# Design review: a nanobody against an AfsA-related hotdog domain

The target was an AfsA-related hotdog domain-containing protein from Gammaproteobacteria, possibly a single domain of it.

Target sequence: MCSLEKFVNDKSNVNSHKKQDENILIGASEPVEHKNNLYVMPLIIDERCELMSDHQTGQHIQGMLLVEAGRQAFIAVTEEWIYSKEVGRYYVINEMAINFSNFVFPLPALIHFEFFEKDINDRRGRFKGQVRVTQNQTVCATMDVSFTVYPSSMIYKKEKDLADVAVNTALLNVVTEIQQVAHA

Starting nanobody: QVQLVETGGGLVQAGGSLRLSCAASGRTSSINAMAWFRQAPGTEREFVALIALGGRAHYADSVKGRFVISRDNDKNMAYLQMNSLKSEDTAIYYCGAESKTGKYSGSLIDQIAYWGQGTQVTVSS

A model of the two together, with the target as the first chain:
């Protein structure tokens, strides 16, 4: 799994653990000049990455690796350029759609992330945007995303509350079914 | 509704320093990024620096290394520390603020929802 998400959740005391380093698929992002919604970073291909290891006989980069790089990109950009590094956050992907239009070879490649929309308040941030993977000035993949960012403590509480309701509903259904069978 | 008021402009000799302040009032909780732009006579308003809500800074190439933008979210303030000033830095400096909601469209200047009235900075040689 992507070590970048763990890094931001652990308040950046993530050591350059070899496993974590080899699973990071992006370099440092930079804003495109005169824009606050468009960021560019290099795609970094580490031959030890688990996704690369599974498909290393191919002549091009596998699509699932590009999906993971895109996921890392919008998370890392949002953490670095929108939010403070000092607060743990949880990312919920609401929608994600990727289109592959050209092969990406193991040569220099760039990832762009562009925010299209934002809706930020004290409880969460909602975003829409697009990841674009380019090589030799050619767009090779586009990934449209919408995602919501929560403080880690808030999403933890929401998940617990929903789990409690689901468990209680399931238990109620089982008791009802057992009683019906027992009296049949 | 956000109001922005710049202070700290004035006359300074080349090589000197100046610090601009921008005070936000009104619905300041709606402010996302804050930015400084400048406009010299006969030119278009140009980007100088931007600071994200989380504190990351963006700079125009012409000021990188000489200017430092900062913000104090508790006081709803943004600052521009201008060092090693040159005559080319002479301009009206405008504070701008981006909203926390909405679509990103156009260039950065198009995304600024609120503007201050500007403060003059004059660098004499």
């Amino acid at each position: 799994m992507c070590s970048l998400e763990k890094f931001v959740n652990d308040k950046s005391n993530v050591n350059s653990h070899k496993k974590q380093d080899e699973n990071i698929l992006i370099g440092a992002s930079e804003p495109v000049e005169h824009k606050n919604n468009l960021y560019v970073m290099p795609l970094i291909i580490d031959e030890r990455c688990e996704l690369m290891s599974d498909h290393q006989t191919g002549q091009h980069i596998q699509g699932m690796l590009l999906v993971e790089a895109g996921r890392q990109a919008f998370i890392a950009v949002t953490e670095e350029w929108i939010y403070s590094k000092e607060v743990g956050r949880y990312y919920v992907i609401n929608e994600m759609a990727i289109n592959f239009s050209n092969f990406v070879f193991p040569l220099p490649a760039l990832i762009h992330f562009e925010f299209f929309e934002k809706d930020i308040n004290d409880r969460r941030g909602r975003f829409k945007g697009q990841v674009r993977v380019t090589q030799n000035q050619t767009v090779c993949a586009t990934m449209d995303v919408s995602f919501t960012v929560y403080p880690s403590s808030m999403i933890y509480k929401k998940e617990k509350d929903l789990a409690d309701v689901a468990v209680n509903t399931a238990l109620l259904n089982v008791v009802t079914e057992i009683q019906q069978v027992a009296h049949a | 509704q956000v109001q922005l008021v710049e202070t700290g402009g004035g006359l300074v000799q080349a090589g000197g320093s100046l610090r601009l302040s921008c005070a936000a009032s009104g619905r300041t909780s709606s402010i996302n990024a804050m930015a400084w732009f400048r406009q010299a006579p006969g030119t278009e308003r140009e980007f100088v620096a931007l600071i994200a809500l989380g504190g990351r800074a963006h700079y125009a190439d012409s000021v990188k290394g000489r200017f430092v933008i900062s913000r104090d979210n508790d006081k709803n303030m943004a600052y521009l520390q201008m060092n090693s000033l040159k005559s080319e830095d002479t301009a009206i400096y405008y504070c701008g603020a981006e909203s926390k909601t909405g679509k990103y469209s156009g260039s950065l200047i198009d995304q600024i929802a609120y503007w201050g009235q500007g403060t003059q900075v004059t660098v004499s040689s």

The starting design laid CDR3 along a target strand, with Lys100, Gly102 and Tyr104 making backbone hydrogen bonds to target Ile120, Lys118 and Phe116, respectively. Glu98 reached target Asn36 and Lys118. In CDR2, Arg56 and His58 sat against the target helix carrying Trp81, while framework Phe47 rested on target His34.

All structures and shifts in binding described here were computed by a model that judged predicted interfaces, and none was measured. Each candidate was built on and compared with the baseline, the best design at that point. Residues belong to the nanobody unless marked as the target's.

## The CDR3 strand and the CDR2 face

The first candidate carried G102N, at a CDR3 glycine whose backbone paired with target Lys118. The change was predicted to be beneficial and entered the baseline. Asn102 kept the pairing and also packed against that lysine, while Thr101 traded packing for a hydrogen bond to target Asp119. A side chain here may have steadied the strand, outweighing the contact His58 lost with target Trp81.

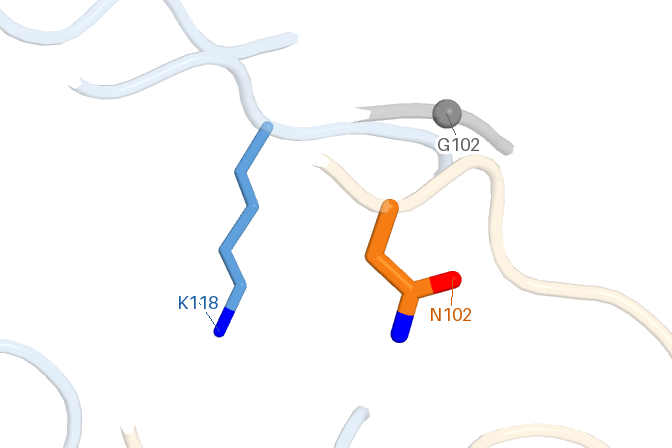
G102N beside target Lys118, with the old side chain in gray, the new one in orange and the target in blue. Each close-up shows one of several predicted models, with close polar atoms joined by dashes; the text goes by what most predictions agree on, which may be fewer bonds.

In CDR2, A52M lengthened an alanine that lay against target Trp81. This candidate scored far below the baseline. Met52 touched target Asn36 instead, and Gln111 lost its own contact there, suggesting that methionine was too long for the space beside the tryptophan.

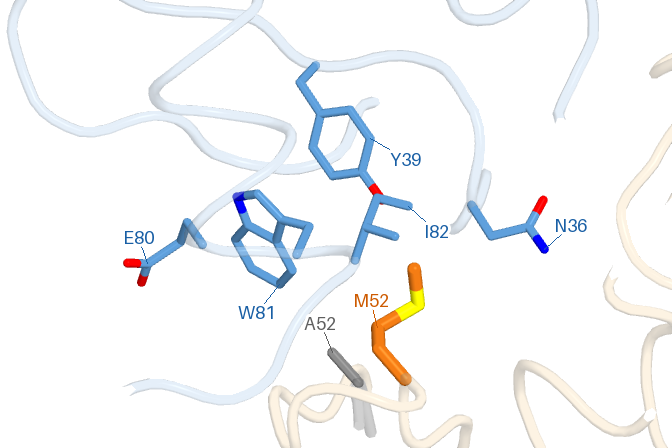
A52M among target Asn36, Tyr39, Glu80, Trp81 and Ile82.

L50I/G54E/R56G altered CDR2 more widely. Leu50 had grazed target Asn36, Gly54 had skimmed target Tyr83 to Lys85, and Arg56 had formed a salt bridge with target Glu80 while leaning on target Trp81. By the model, the candidate was far less likely to bind. It could not be placed reliably, so no new contacts could be read. Stripping away the side chain at 56 was a plausible cause, though not an isolated one.

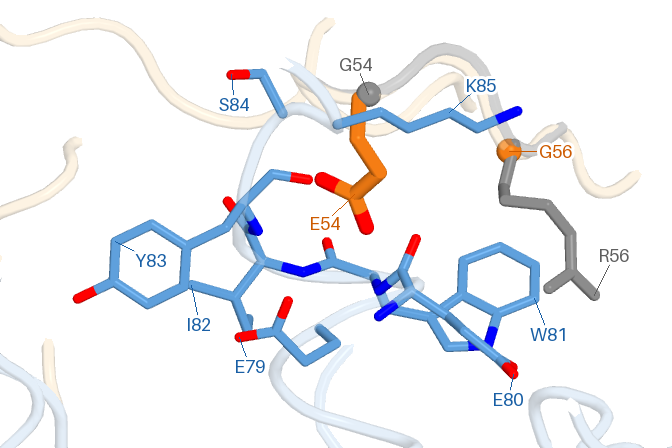
R56G and G54E, laid onto the baseline pose, near target Glu79 to Lys85.

N32M/Y104F/L108F spanned CDR1 and CDR3. Asn32 had lightly touched target Ile82, Lys118 and Ile120. Tyr104 had covered target Asn37 and Phe115 to Lys118, hydrogen bonding to the lysine, and Leu108 had lain along target His34 to Asn36. The set was predicted to be neutral and was not kept. Phe104 preserved the ring packing and backbone pairing without the bond to the lysine, hinting that the hydroxyl was dispensable. Met32 settled on target Ile82, whereas Phe108 only brushed target Lys35, so gains and losses may have cancelled.

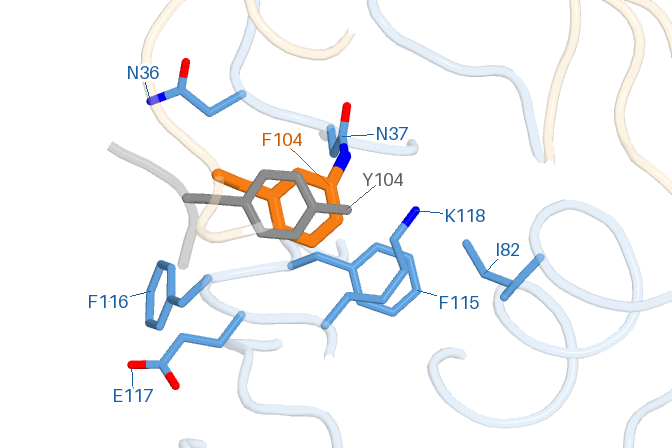
Y104F with target Asn36, Asn37, Ile82 and Phe115 to Lys118.

## Around the target's His34 to Asn37 loop

E98D shortened the CDR3 acid that hydrogen bonded to target Asn36 and formed a salt bridge with target Lys118. It came out ahead in the prediction and was carried forward. Asp98 kept both interactions, Gln111 gained hydrogen bonds to target Asn37 and the backbone of target Asn36, and His58 returned to target Trp81. The shorter side chain probably let the neighboring residues seat more closely.

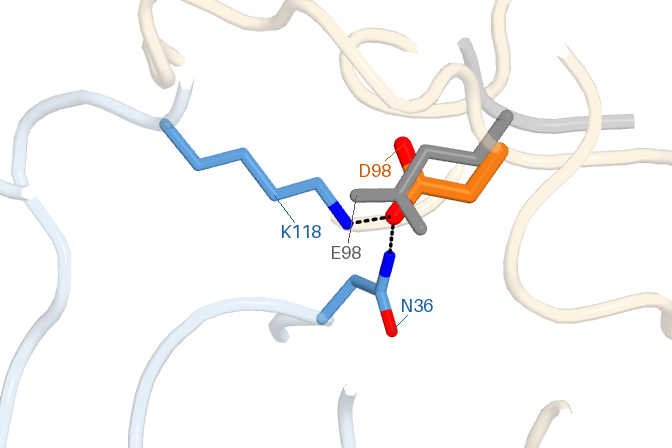
E98D with target Asn36 and Lys118.

L50D/S99M/G106E replaced a leucine that now rested on target Trp81, along with CDR3 residues in faint contact with target Lys118 and Lys35, respectively. The combination was far inferior by the score. Glu106 made a salt bridge with target Lys35 and Met99 a backbone hydrogen bond to target Lys118, but Asp50 held no stable contact and the nanobody shifted. A charge in place of hydrophobic packing may have cost more than the new bonds returned.

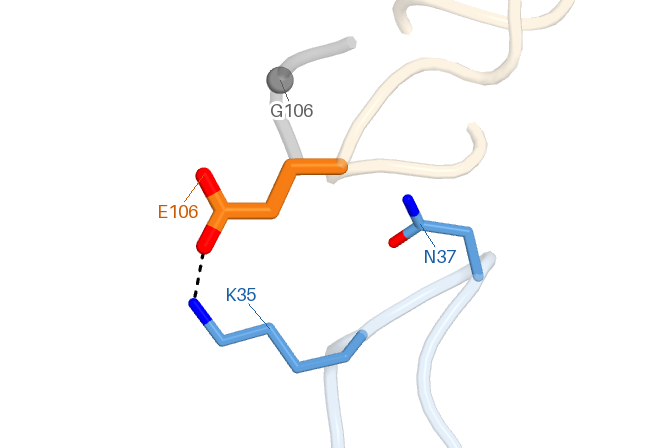
G106E beside target Lys35 and Asn37.

K100S/L108P/I112Q lay entirely in CDR3. Lys100 had both packed and backbone-paired with target Ile120. Leu108 had covered target His34 to Asn36, with a backbone bond to the histidine, and Ile112 had lacked a lasting partner. The candidate scored above the baseline and replaced it. Ser100 retained the pairing, Pro108 lost its backbone bond but sat on target His34 and Lys35, and Gln112 just reached target Asn36. Phe47 and His58 gained contacts with target His34, as did Asn32 with target Lys118. Proline may have stiffened the loop in a useful shape, but the credit belonged to the set.

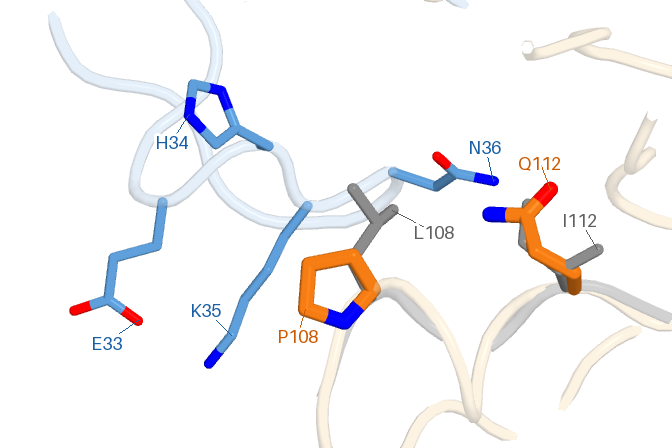
L108P and I112Q along target Glu33 to Asn36.

Next came R56K/D98S/Q112L. Arg56 had engaged target Ser29, Glu30, Glu80 and Trp81, Asp98 had linked target Asn36 and Lys118, and Gln112 had brushed that asparagine. The changes were predicted to be strongly deleterious, and the model found no dependable placement. Losing the acid at 98 was a reasonable suspect, since serine cannot form its salt bridge, but the other changes could have contributed.

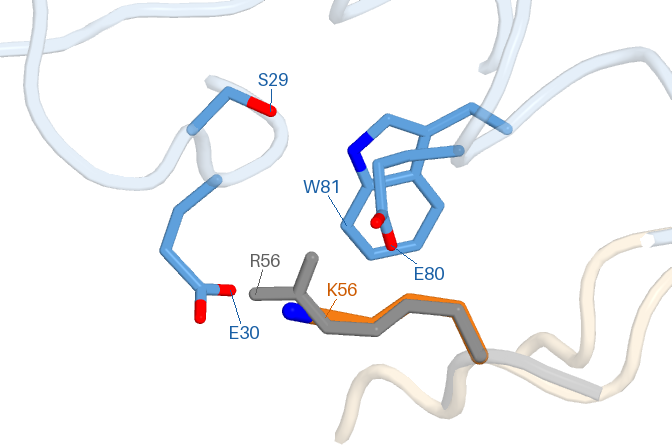
R56K, laid onto the baseline pose, with target Ser29, Glu30, Glu80 and Trp81.

## The target strand and the end of the helix

Y104D exchanged the ring that lay across target Asn37, Phe115, Phe116 and Lys118 for a small acid. It came out behind in the prediction. Asp104 made no persistent contact, even through its backbone, and Asp98 lost its salt bridge to target Lys118. The ring therefore appeared to support nearby polar interactions as well as supplying its own packing.

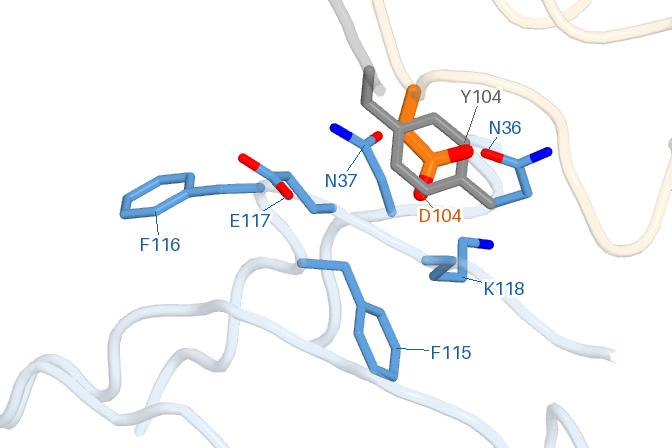
Y104D with target Asn36, Asn37 and Phe115 to Lys118.

L53I moved the branch point of a CDR2 leucine that loosely bordered target Trp81, Ile82 and Ser84. The candidate scored about level with the baseline, which stayed in place. Ile53 packed against target Tyr83, while Asp98 lost its hydrogen bond to target Asn36, possibly an even trade.

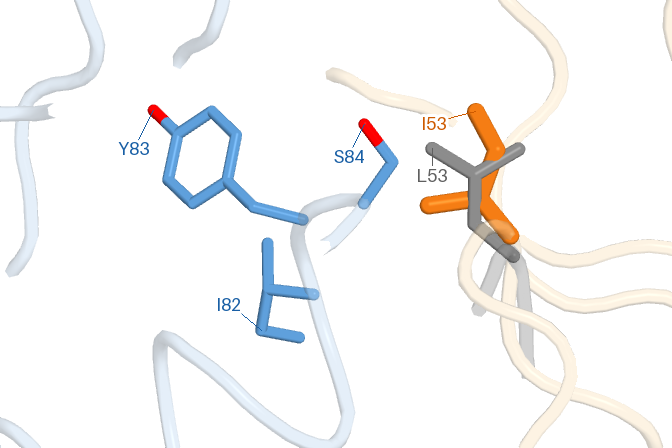
L53I beside target Ile82, Tyr83 and Ser84.

R56S/S100D/Y104G involved both CDR2 and CDR3. Arg56 had bridged target Glu30 and Glu80 and lain on target Trp81, Ser100 had paired with target Ile120, and Tyr104 had covered the strand around target Phe116. The prediction put this candidate far behind. The pose moved, Ser56 and Gly104 had no stable partners, and Asp100 only grazed target Asp119. Removing large side chains from both patches probably left too little to hold the original orientation.

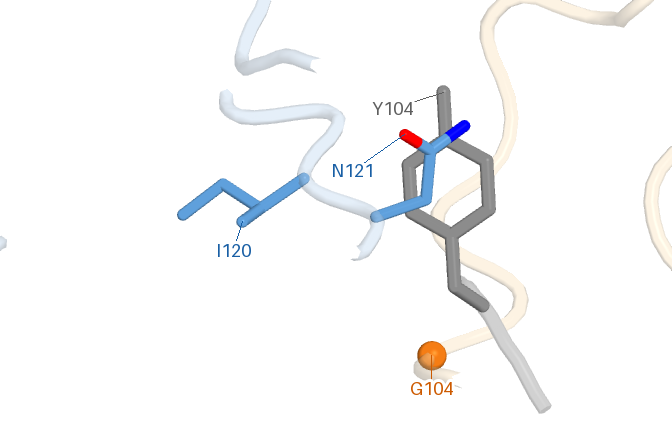
Y104G, with the baseline laid onto the candidate's pose and target Ile120 and Asn121 drawn.

L53V put a smaller residue at the leucine bordering target Trp81, Ile82 and Ser84. By the model it was about as likely to bind, and it was not adopted. Val53 met target Tyr83 and Ser84 with no other contact changing, which suggested that packing at this rim counted for little.

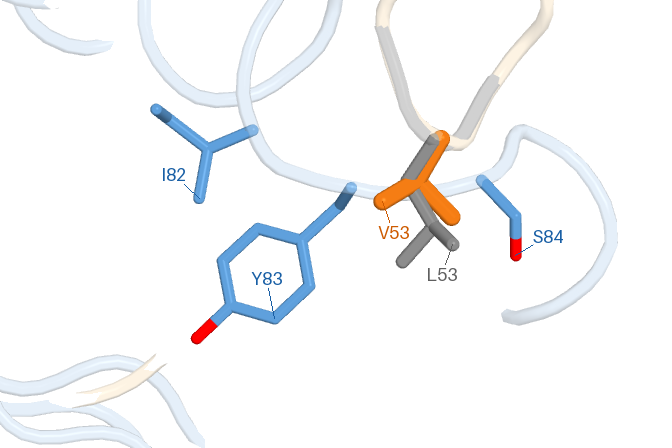
L53V beside target Ile82, Tyr83 and Ser84.

S100P constrained the serine whose backbone bonded to target Ile120. The predicted effect was neutral, so serine stayed. Pro100 kept the bond and added packing on the isoleucine, while Asn32 lost contact with target Lys118 and Asp98 its hydrogen bond to target Asn36. Because proline has no amide hydrogen, the pairing presumably ran through this position's carbonyl.

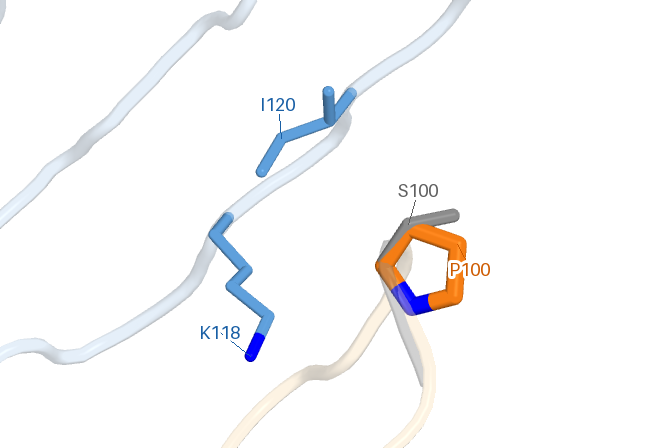
S100P with target Lys118 and Ile120.

## Around target Trp81 and Lys118

L50V trimmed the CDR2 leucine resting on target Trp81. It was neither superior nor inferior by the score and was left out. Val50 only skimmed target Asn36, and Asn32 and Asp98 lost the same contacts as with S100P. Leucine's reach to the tryptophan thus seemed dispensable, at least while the position remained hydrophobic.

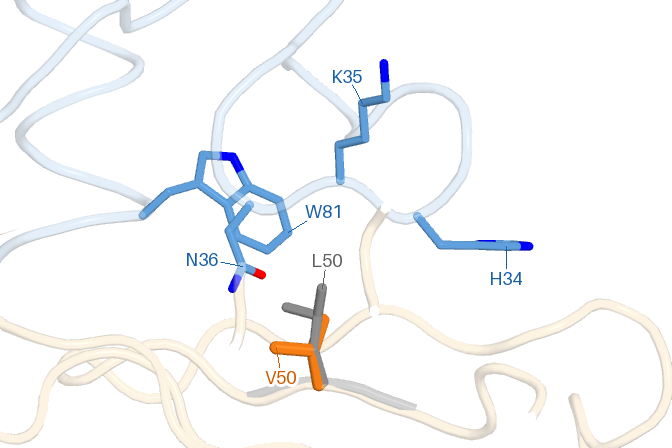
L50V with target His34, Lys35, Asn36 and Trp81.

S99Y placed a large ring on a CDR3 residue whose backbone hydrogen bonded to target Lys118. The prediction came out roughly even, leaving the baseline unchanged. Tyr99 kept that bond, Asn102 gained packing on the lysine, and Asn32 switched its hydrogen bond there from target Ile82. Position 99 appeared to work mainly through its backbone.

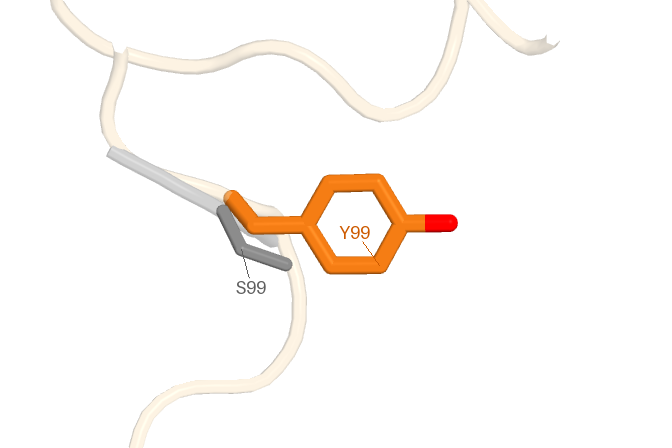
S99Y, with no target residue near enough to be drawn.

S99R/Y104D/Q112E introduced charges at the serine bonded to target Lys118, the tyrosine lying over the target strand and the glutamine brushing target Asn36. It scored far below the baseline. In a shifted pose, Arg99 and Asp104 made only glancing contact with target Lys118 and Phe116, respectively, and Glu112 had no steady partner. Phe47 and His58 also lost interactions with target His34. Y104D alone had been deleterious in the prediction, and the added charges likely compounded it.

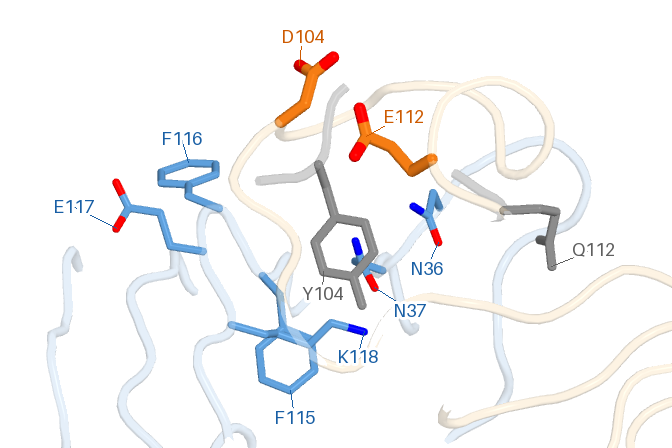
Y104D and Q112E with target Asn36, Asn37 and Phe115 to Lys118.

R56N replaced the arginine that formed salt bridges with target Glu30 and Glu80, bonded to the backbone of target Ser29 and lay on target Trp81. It was predicted to be neutral, and arginine was retained. Asn56 still packed on the tryptophan and hydrogen bonded to the backbone of target Glu80, while Asn32 gained a bond to target Lys118. Packing plus a polar contact apparently sufficed without the positive charge.

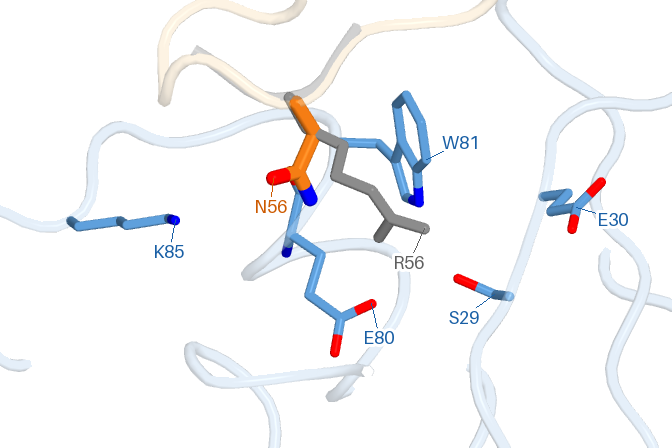
R56N with target Ser29, Glu30, Glu80, Trp81 and Lys85.

## The interface as a whole

The best design carried E98D/K100S/G102N/L108P/I112Q. It scored far above the starting nanobody, and its interface was predicted with confidence.

Best design: QVQLVETGGGLVQAGGSLRLSCAASGRTSSINAMAWFRQAPGTEREFVALIALGGRAHYADSVKGRFVISRDNDKNMAYLQMNSLKSEDTAIYYCGADSSTNKYSGSPIDQQAYWGQGTQVTVSS

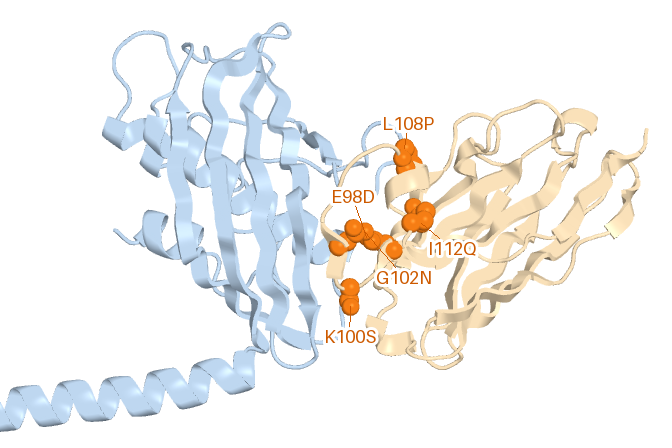
The whole complex, with the target in pale blue, the nanobody in pale orange and side chains that differ from the start as orange spheres.

The predictions favored a CDR3 whose backbone paired with target Phe116, Lys118 and Ile120, supported by an aromatic ring at 104. They preferred asparagine to glycine at 102, and aspartate to glutamate at 98, between target Asn36 and Lys118. Positions 99 and 100 were more permissive, accepting tyrosine and proline, respectively. Pro108, against target His34 and Lys35, was favored in company with Ser100 and Gln112.

Near target Trp81, the model favored a small residue at 52 and a side chain at 56 able to both pack and hydrogen bond, either arginine or asparagine. Leucine and valine served about equally at 50 and 53.

The predictions argued most directly against methionine at 52 and aspartate at 104. Aspartate at 50, serine at 98, glycine at 104, and glycine, serine or lysine at 56 appeared only in combinations that scored far lower, so they warranted caution, with their individual effects unresolved.